Nanobody recognition of an archaeal SCP2 domain

The target was an SCP2 domain-containing protein from Archaea, possibly a single domain of it: MIMEDEAERLLMVAVEKFHARVEEDKKLKEAVEGMNKEIRIQFRDDGSWGLTLSCGRLSPPRRAEDEGDITVITDTETLKGILDEELNPIVAYVRGRIKVRGKVEDLLALKALLK

The starting binder was a nanobody (VHH) of 126 residues: DVQLVESGGGLVQAGGSLRVSCAASGRTSYILAMGWFRQAPGKEREFVAAIDLIIDSTYYADSVKGRFTISRDSAKNTVYLQMNSLKPEDTAVYYCAADDAGSLPDLQEGKDVDYWGQGTQVTVSS

The site lay near the target's C-terminus, where a strand running from Lys99 to Arg101 offered backbone hydrogen bonding between positively charged side chains. The helix before it supplied Ile90, Tyr93 and Val94, and the helix after it Val104, Leu107 and Lys111. In the starting complex, the binder's CDR1 loop met the end of the strand and the start of the later helix, CDR2 reached across both helices, and CDR3 lay along the strand.

All structures were computer models, and every effect on binding was predicted from their interfaces rather than measured. Residues are numbered sequentially along each chain, not by an antibody scheme. Each variant was compared with the template, the best design up to that point.

1. The CDR3 mutations L104E and P105L were disfavored by the calculation. Binder Pro105 had rested against target Val94, Arg95 and Gly96, which leucine only grazed, and binder Ser103 lost its contact with target Lys99. Position 104 made little contact with target Val94 before or after. The rigid proline ring may have held the loop against the target, although a cost from the new charge could not be excluded.

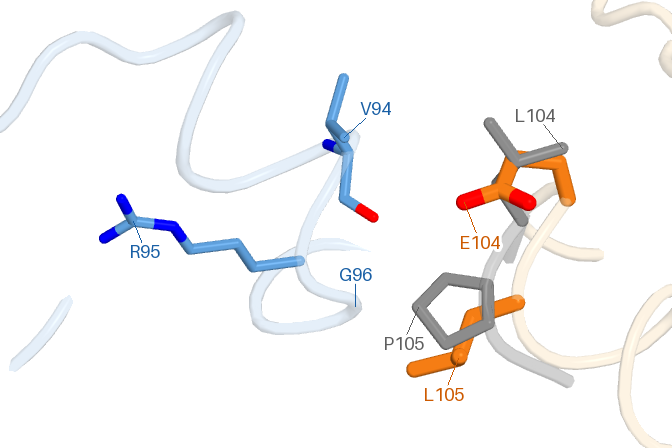
Binder mutations L104E and P105L near target Val94, Arg95 and Gly96, with old side chains in gray, new ones in orange and target residues in blue. Only one of the repeated predictions is pictured each time, with dashes for its possible hydrogen bonds; the description keeps to bonds found in a majority of the models.

2. With D52I and I55R in CDR2, the variant ranked far lower. In the template, binder Asp52 lay against target Tyr93 and hydrogen-bonded to it, while binder Ile55 covered target Ile90 and Tyr93. The variant could not be placed reliably on the target. Removing a hydrogen-bond acceptor and bringing a charge to a nonpolar patch were both plausible causes.

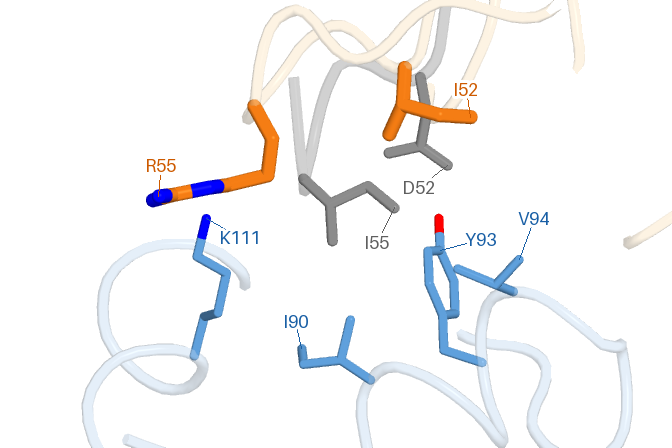
D52I and I55R, overlaid on the template's pose, with target Ile90, Tyr93, Val94 and Lys111.

3. The predicted effect of Y30H in CDR1 with G102R in CDR3 was strongly negative. Binder Tyr30 had leaned on the target's loop at Gly102 and Lys103, and the binder's own Gly102 had formed a backbone-to-backbone hydrogen bond with target Val100. No dependable model of the new complex emerged. Glycine lets backbones approach closely, so arginine may have obstructed this pairing, but the mutations were not separated.

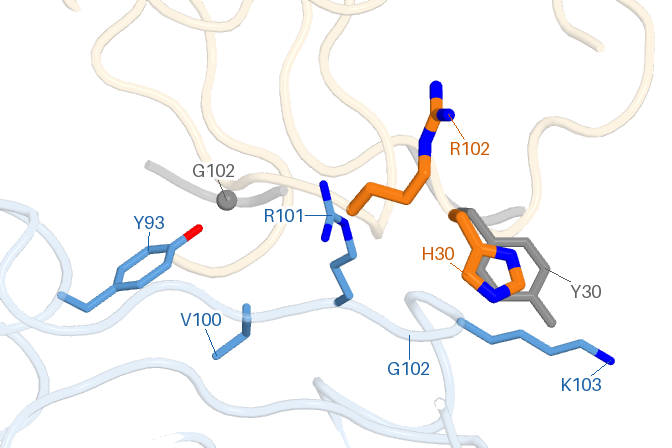
Y30H and G102R, overlaid on the template's pose, with target Tyr93, Val100, Arg101, Gly102 and Lys103.

4. L53I and I54M, in CDR2, left the ranking about the same and were not kept. Binder residue 53 stayed at the fringe of target Val104 and Leu108. Binder Met54 traded the isoleucine's contact with target Val104 for one with Tyr93, while preserving the contact with Leu107 and the backbone hydrogen bond to Lys111. This surface appeared to accept more than one shape of nonpolar side chain.

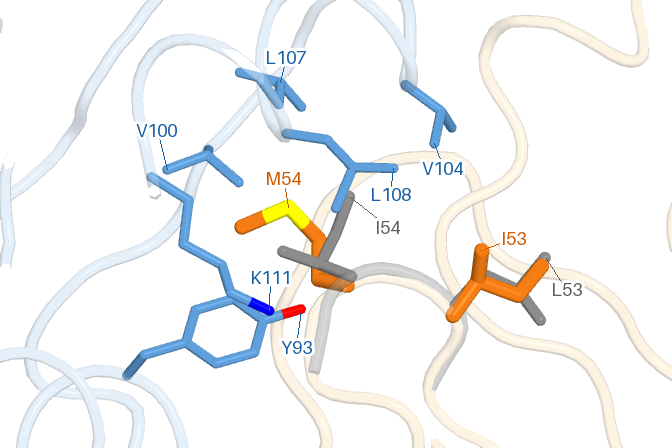
L53I and I54M among target Tyr93, Val104, Leu107, Leu108 and Lys111.

5. Pairing Y30H with G102D was strongly disfavored. The binder's position became uncertain, so neither its contact with the target's Gly102 and Lys103 nor its backbone bond to target Val100 could be traced. Opposite charges at binder position 102 had now fared alike, which suggested a need for glycine's size or flexibility. Both variants also carried Y30H, however, and it remained a possible cause.

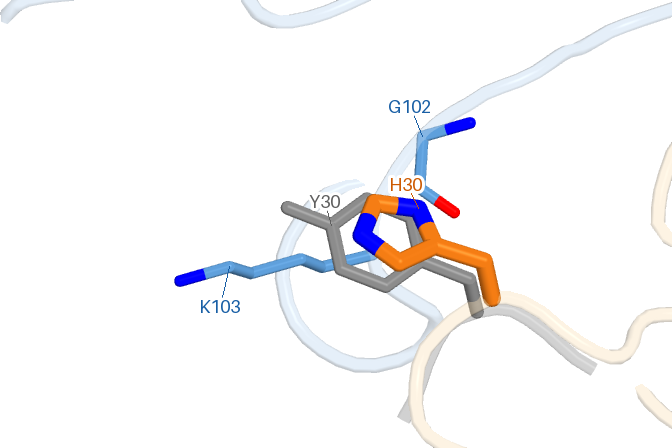
Binder mutation Y30H beside target Gly102 and Lys103.

6. The variant carrying D100T and D106E in CDR3 ranked higher and became the template. Binder Thr100, like the aspartate before it, only skirted target Val100 and Arg101, and binder Glu106 maintained the salt bridge to target Lys99. The longer glutamate may have reached the lysine more comfortably, but the unchanged contacts did not explain the gain or assign it to either mutation.

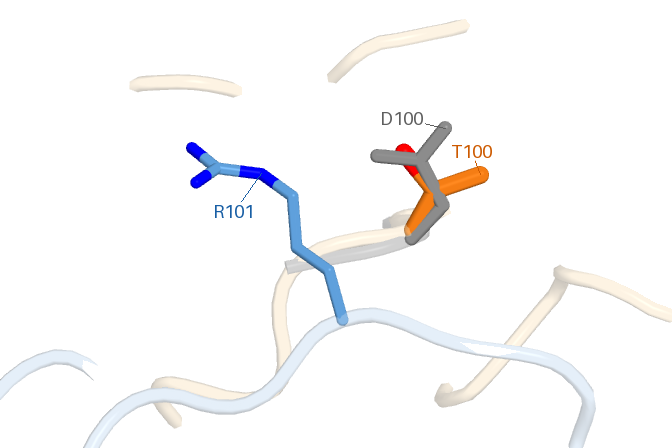
Binder mutation D100T beside target Arg101.

7. For L32N in CDR1 with T100H in CDR3, the predicted effect was negative. Binder Leu32 had nestled among target Val100, Val104 and Leu107. Asparagine gave up that packing for a hydrogen bond to the backbone of Val100, and binder Gly102 lost its own bond to that residue. Binder His100 remained marginal. The likeliest reading was that a polar contact compensated poorly for an uncovered hydrophobic patch.

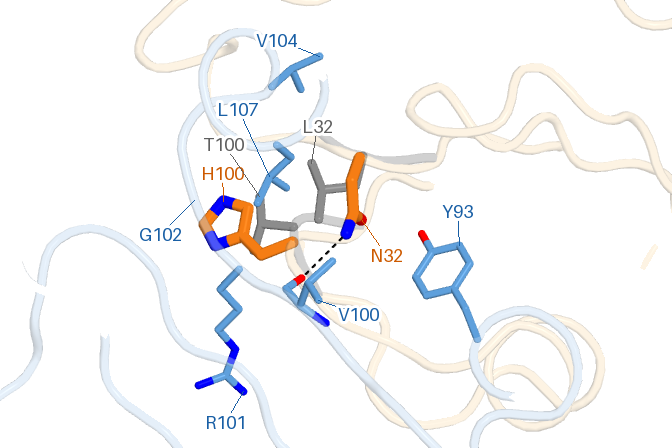
L32N and T100H with target Tyr93, Val100, Arg101, Val104 and Leu107.

8. I31V, alone in CDR1, was neither favored nor disfavored, and the template stood. Both side chains merely brushed target Val104, so the missing methyl group probably mattered little. The model also lost the contact of binder Ala101 with target Arg101 and the backbone bond of binder Gly102 with target Val100. Why these losses carried no evident cost was unclear.

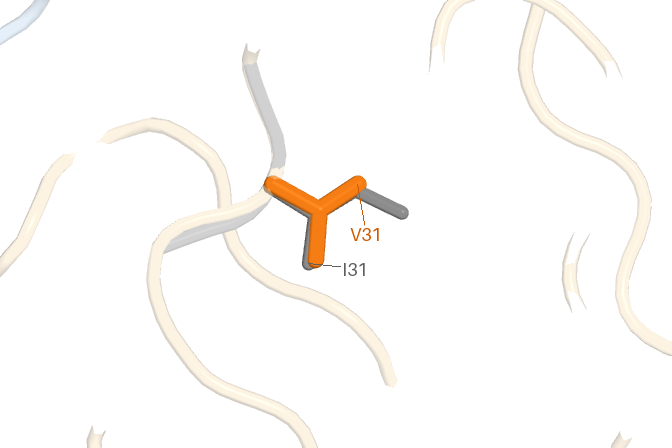
Binder mutation I31V, with no target residue near enough to be drawn.

9. The single CDR3 mutation T100Y ranked lower. Tyrosine made no more than glancing contact with target Val100 and Arg101, just as threonine had, so the contacts gave no reason for the decline. A large ring may have suited this part of the loop poorly, an idea also compatible with the earlier histidine variant.

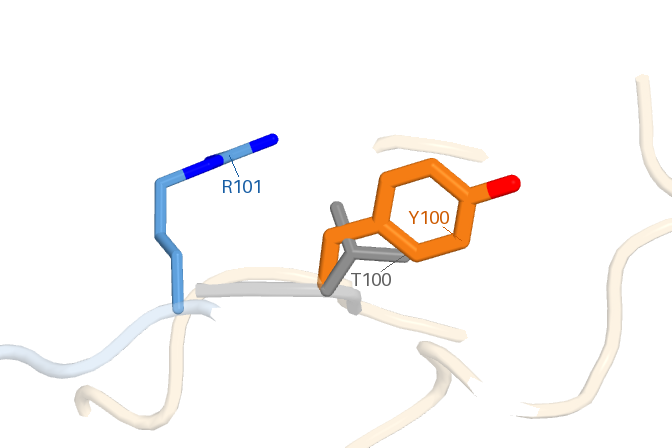
Binder mutation T100Y beside target Arg101.

10. The predicted effect of L104R in CDR3 was neutral, and it was not carried forward. In the current template, binder Leu104 sat against target Val94. Arginine loosened that contact, while binder Glu106 gained packing against target Lys99. Either the changes offset each other or the leucine's contact contributed little.

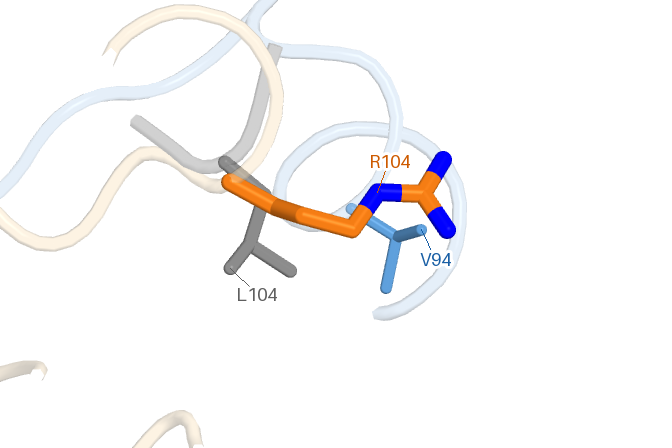
Binder mutation L104R beside target Val94.

11. The calculation strongly disfavored L32D in CDR1 combined with D52W in CDR2. It found no trustworthy arrangement of the complex, leaving only the old contacts as a guide. Aspartate put a charge where binder Leu32 had met target Val100, Val104 and Leu107, and tryptophan replaced the small hydrogen-bonding partner of target Tyr93 with a bulky ring. Either could have been damaging, since burying an unpaired charge is costly and an indole needs room.

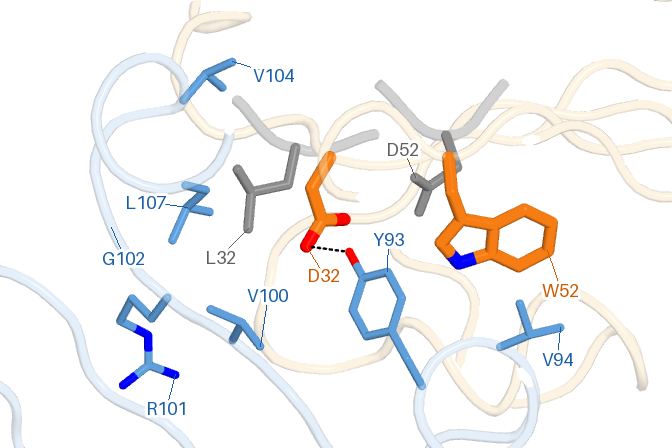
L32D and D52W with target Tyr93, Val94, Val100, Val104 and Leu107.

12. A variant with L32F in CDR1 and I55L in CDR2 ranked lower. Binder Leu55 retained the contacts with target Ile90 and Tyr93, but binder Phe32 lost the leucine's close fit and only skimmed target Tyr93 and Val104. Binder Tyr30 gained contact with target Arg101, while the backbone bond between binder Gly102 and target Val100 disappeared. The pattern suggested that position 32 needed a particular shape as well as hydrophobicity.

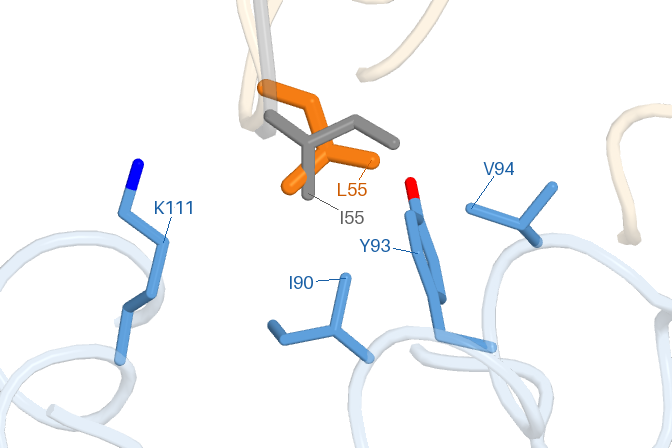
Binder mutation I55L with target Ile90, Tyr93, Val94 and Lys111.

13. A101L in CDR3 was favored by the calculation and entered the template. Alanine had contacted only target Arg101, whereas leucine spanned Lys99 and Arg101. Binder Thr100 also gained a hydrogen bond to target Arg101, although binder Ile54 lost its contact with target Leu107. Lysine and arginine carry their charges on hydrocarbon stems, and the larger side chain probably profited from lying across them. Here the gain belonged to a single mutation.

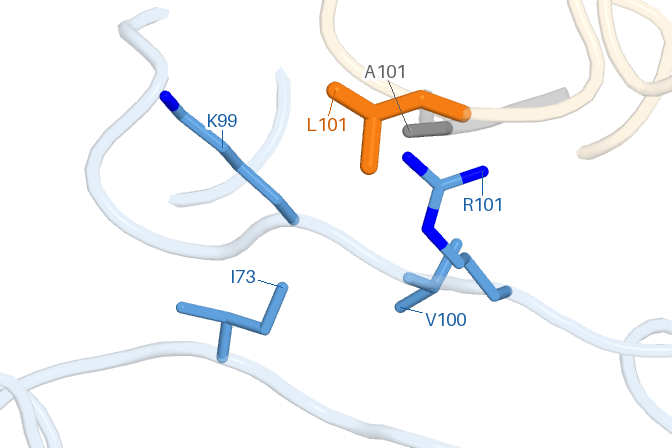
Binder mutation A101L with target Ile73, Lys99, Val100 and Arg101.

14. Y30S in CDR1 and V113I in CDR3 together had a large negative predicted effect. Serine scarcely reached target Gly102 and Lys103, which the tyrosine had covered, and new packing of binder Glu106 against target Lys99 did not make up the difference. Binder residue 113 had no consistent contact with the target in either form. Loss of the aromatic ring was therefore the more likely cause.

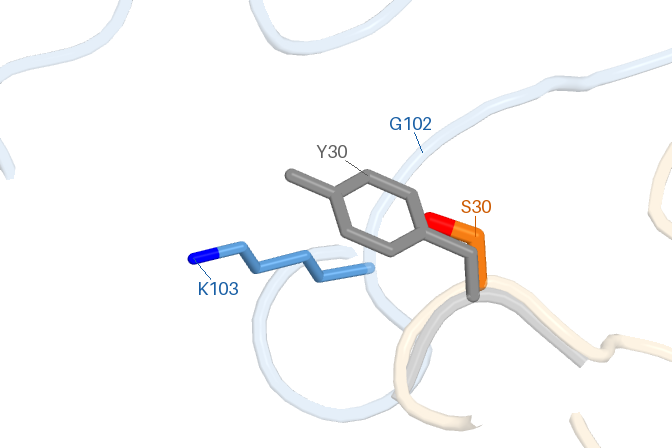
Binder mutation Y30S beside target Gly102 and Lys103.

15. With L53F and S57G in CDR2, the variant ranked about level with the template, which was retained. Binder Phe53 stayed as peripheral to target Val104 and Leu108 as leucine had been, and binder residue 57 had no lasting contact before or after. Both positions seemed to lie outside the closely fitted part of the interface.

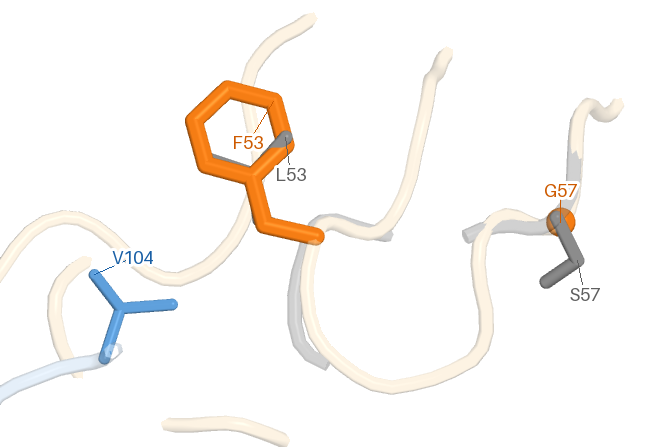
Binder mutations L53F and S57G with target Val104.

16. I55V in CDR2 with L104E in CDR3 ranked far lower. Binder Ile55 had lain against target Ile90 and Tyr93, and binder Leu104 against Val94 of the same helix, but the variant could not be positioned with confidence. Shortening one side chain and charging the other may have eroded the nonpolar cover of that helix from both loops. L104E had now appeared in two disfavored variants, though never alone.

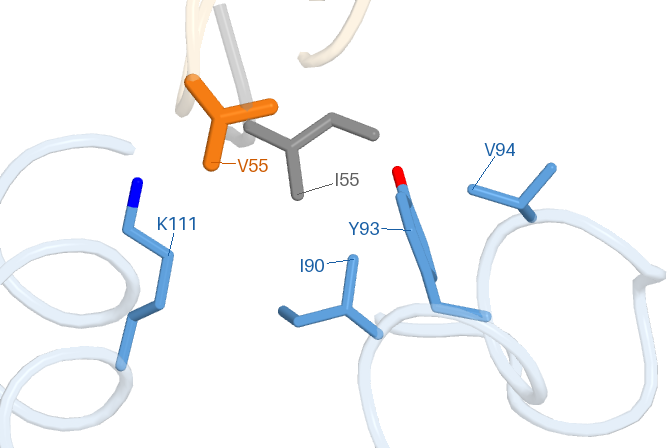
I55V, overlaid on the template's pose, with target Ile90, Tyr93, Val94 and Lys111.

17. The predicted effect of L53F in CDR2 with D99T in CDR3 was positive, and both passed into the template. Binder Phe53 again only grazed target Val104 and Leu108, and binder residue 99 made no persistent contact as aspartate or threonine, so the contacts left the gain unexplained. The earlier neutral result for L53F with S57G hinted at an indirect effect of D99T, perhaps on loop conformation, without isolating it.

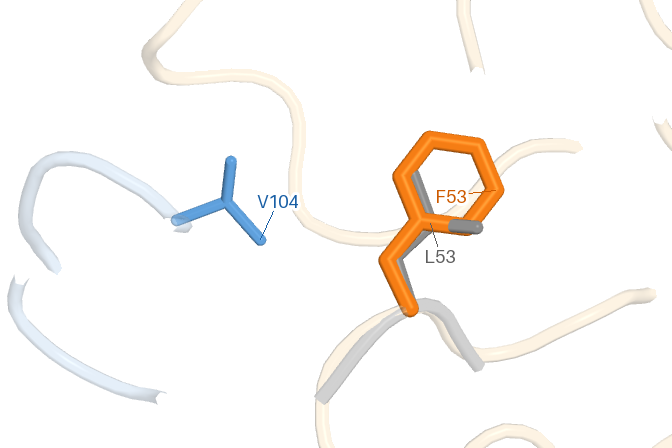
Binder mutation L53F beside target Val104.

18. Y30H in CDR1 with E106L in CDR3 made no appreciable difference to the ranking, and the template was unchanged. Binder His30 covered target Gly102 and Lys103 as tyrosine had. Binder Leu106 replaced the salt bridge to target Lys99 with packing, presumably along the lysine's stem. Because histidine was tolerated here, the mutations of binder Gly102 became the likelier cause of the steep declines in variants 3 and 5.

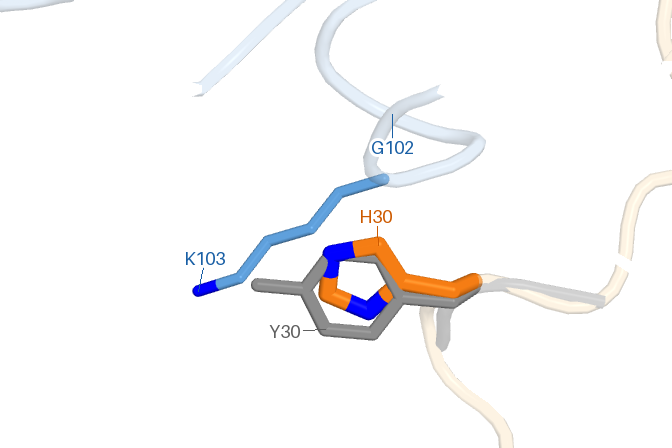
Binder mutation Y30H beside target Gly102 and Lys103.

The best design overall was variant 17, which carried L53F, D99T, D100T, A101L and D106E. It ranked far higher than the starting nanobody, and its interface was predicted with confidence.

Its sequence was: DVQLVESGGGLVQAGGSLRVSCAASGRTSYILAMGWFRQAPGKEREFVAAIDFIIDSTYYADSVKGRFTISRDSAKNTVYLQMNSLKPEDTAVYYCAATTLGSLPELQEGKDVDYWGQGTQVTVSS

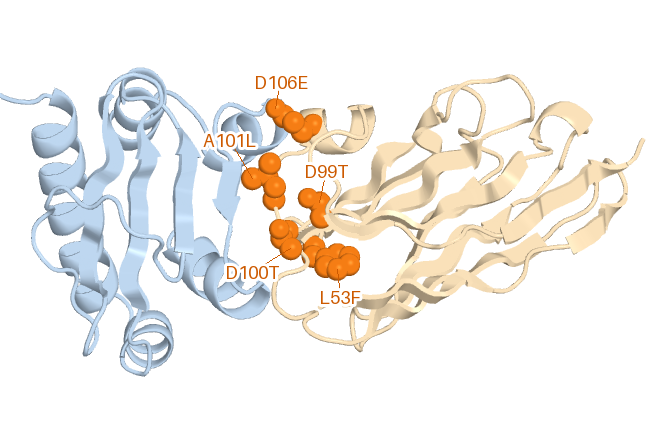
The whole final complex, with the target in pale blue, the binder in pale orange and the side chains that differ from the start as orange spheres.

The predictions favored a binder that combined backbone hydrogen bonds with well-fitted nonpolar side chains. In the final model, such bonds joined binder Ser29 to target Val104, binder Ile54 to target Lys111, and binder Gly102 to target Val100. Leucine appeared best suited to binder position 32, against target Val100, Val104 and Leu107, and a ring, tyrosine or histidine, to position 30 over the target's loop. The helix bearing target Tyr93 was served by a small hydrogen-bond acceptor at binder position 52 and aliphatic side chains at 54, 55 and 104, with proline nearby at 105.

Along the target's basic strand, the calculation preferred leucine to alanine at binder position 101, and threonine to tyrosine at 100, where the threonine ultimately hydrogen-bonded to target Arg101. Binder position 106 could meet target Lys99 through either a salt bridge or nonpolar contact. Binder positions 31, 53 and 57 tolerated the changes tried, and threonine at 99 accompanied a gain without a steady contact of its own.

The binder changes to avoid, by these predictions, were charged side chains in place of Gly102, serine at 30, polar or aromatic residues at 32, large hydrophobic replacements for Asp52, a shorter or charged residue at 55, rings at 100, glutamate at 104 and leucine at 105. Most of these came from paired mutations, so they were weaker evidence about any one position than the single mutations at 100 and 101.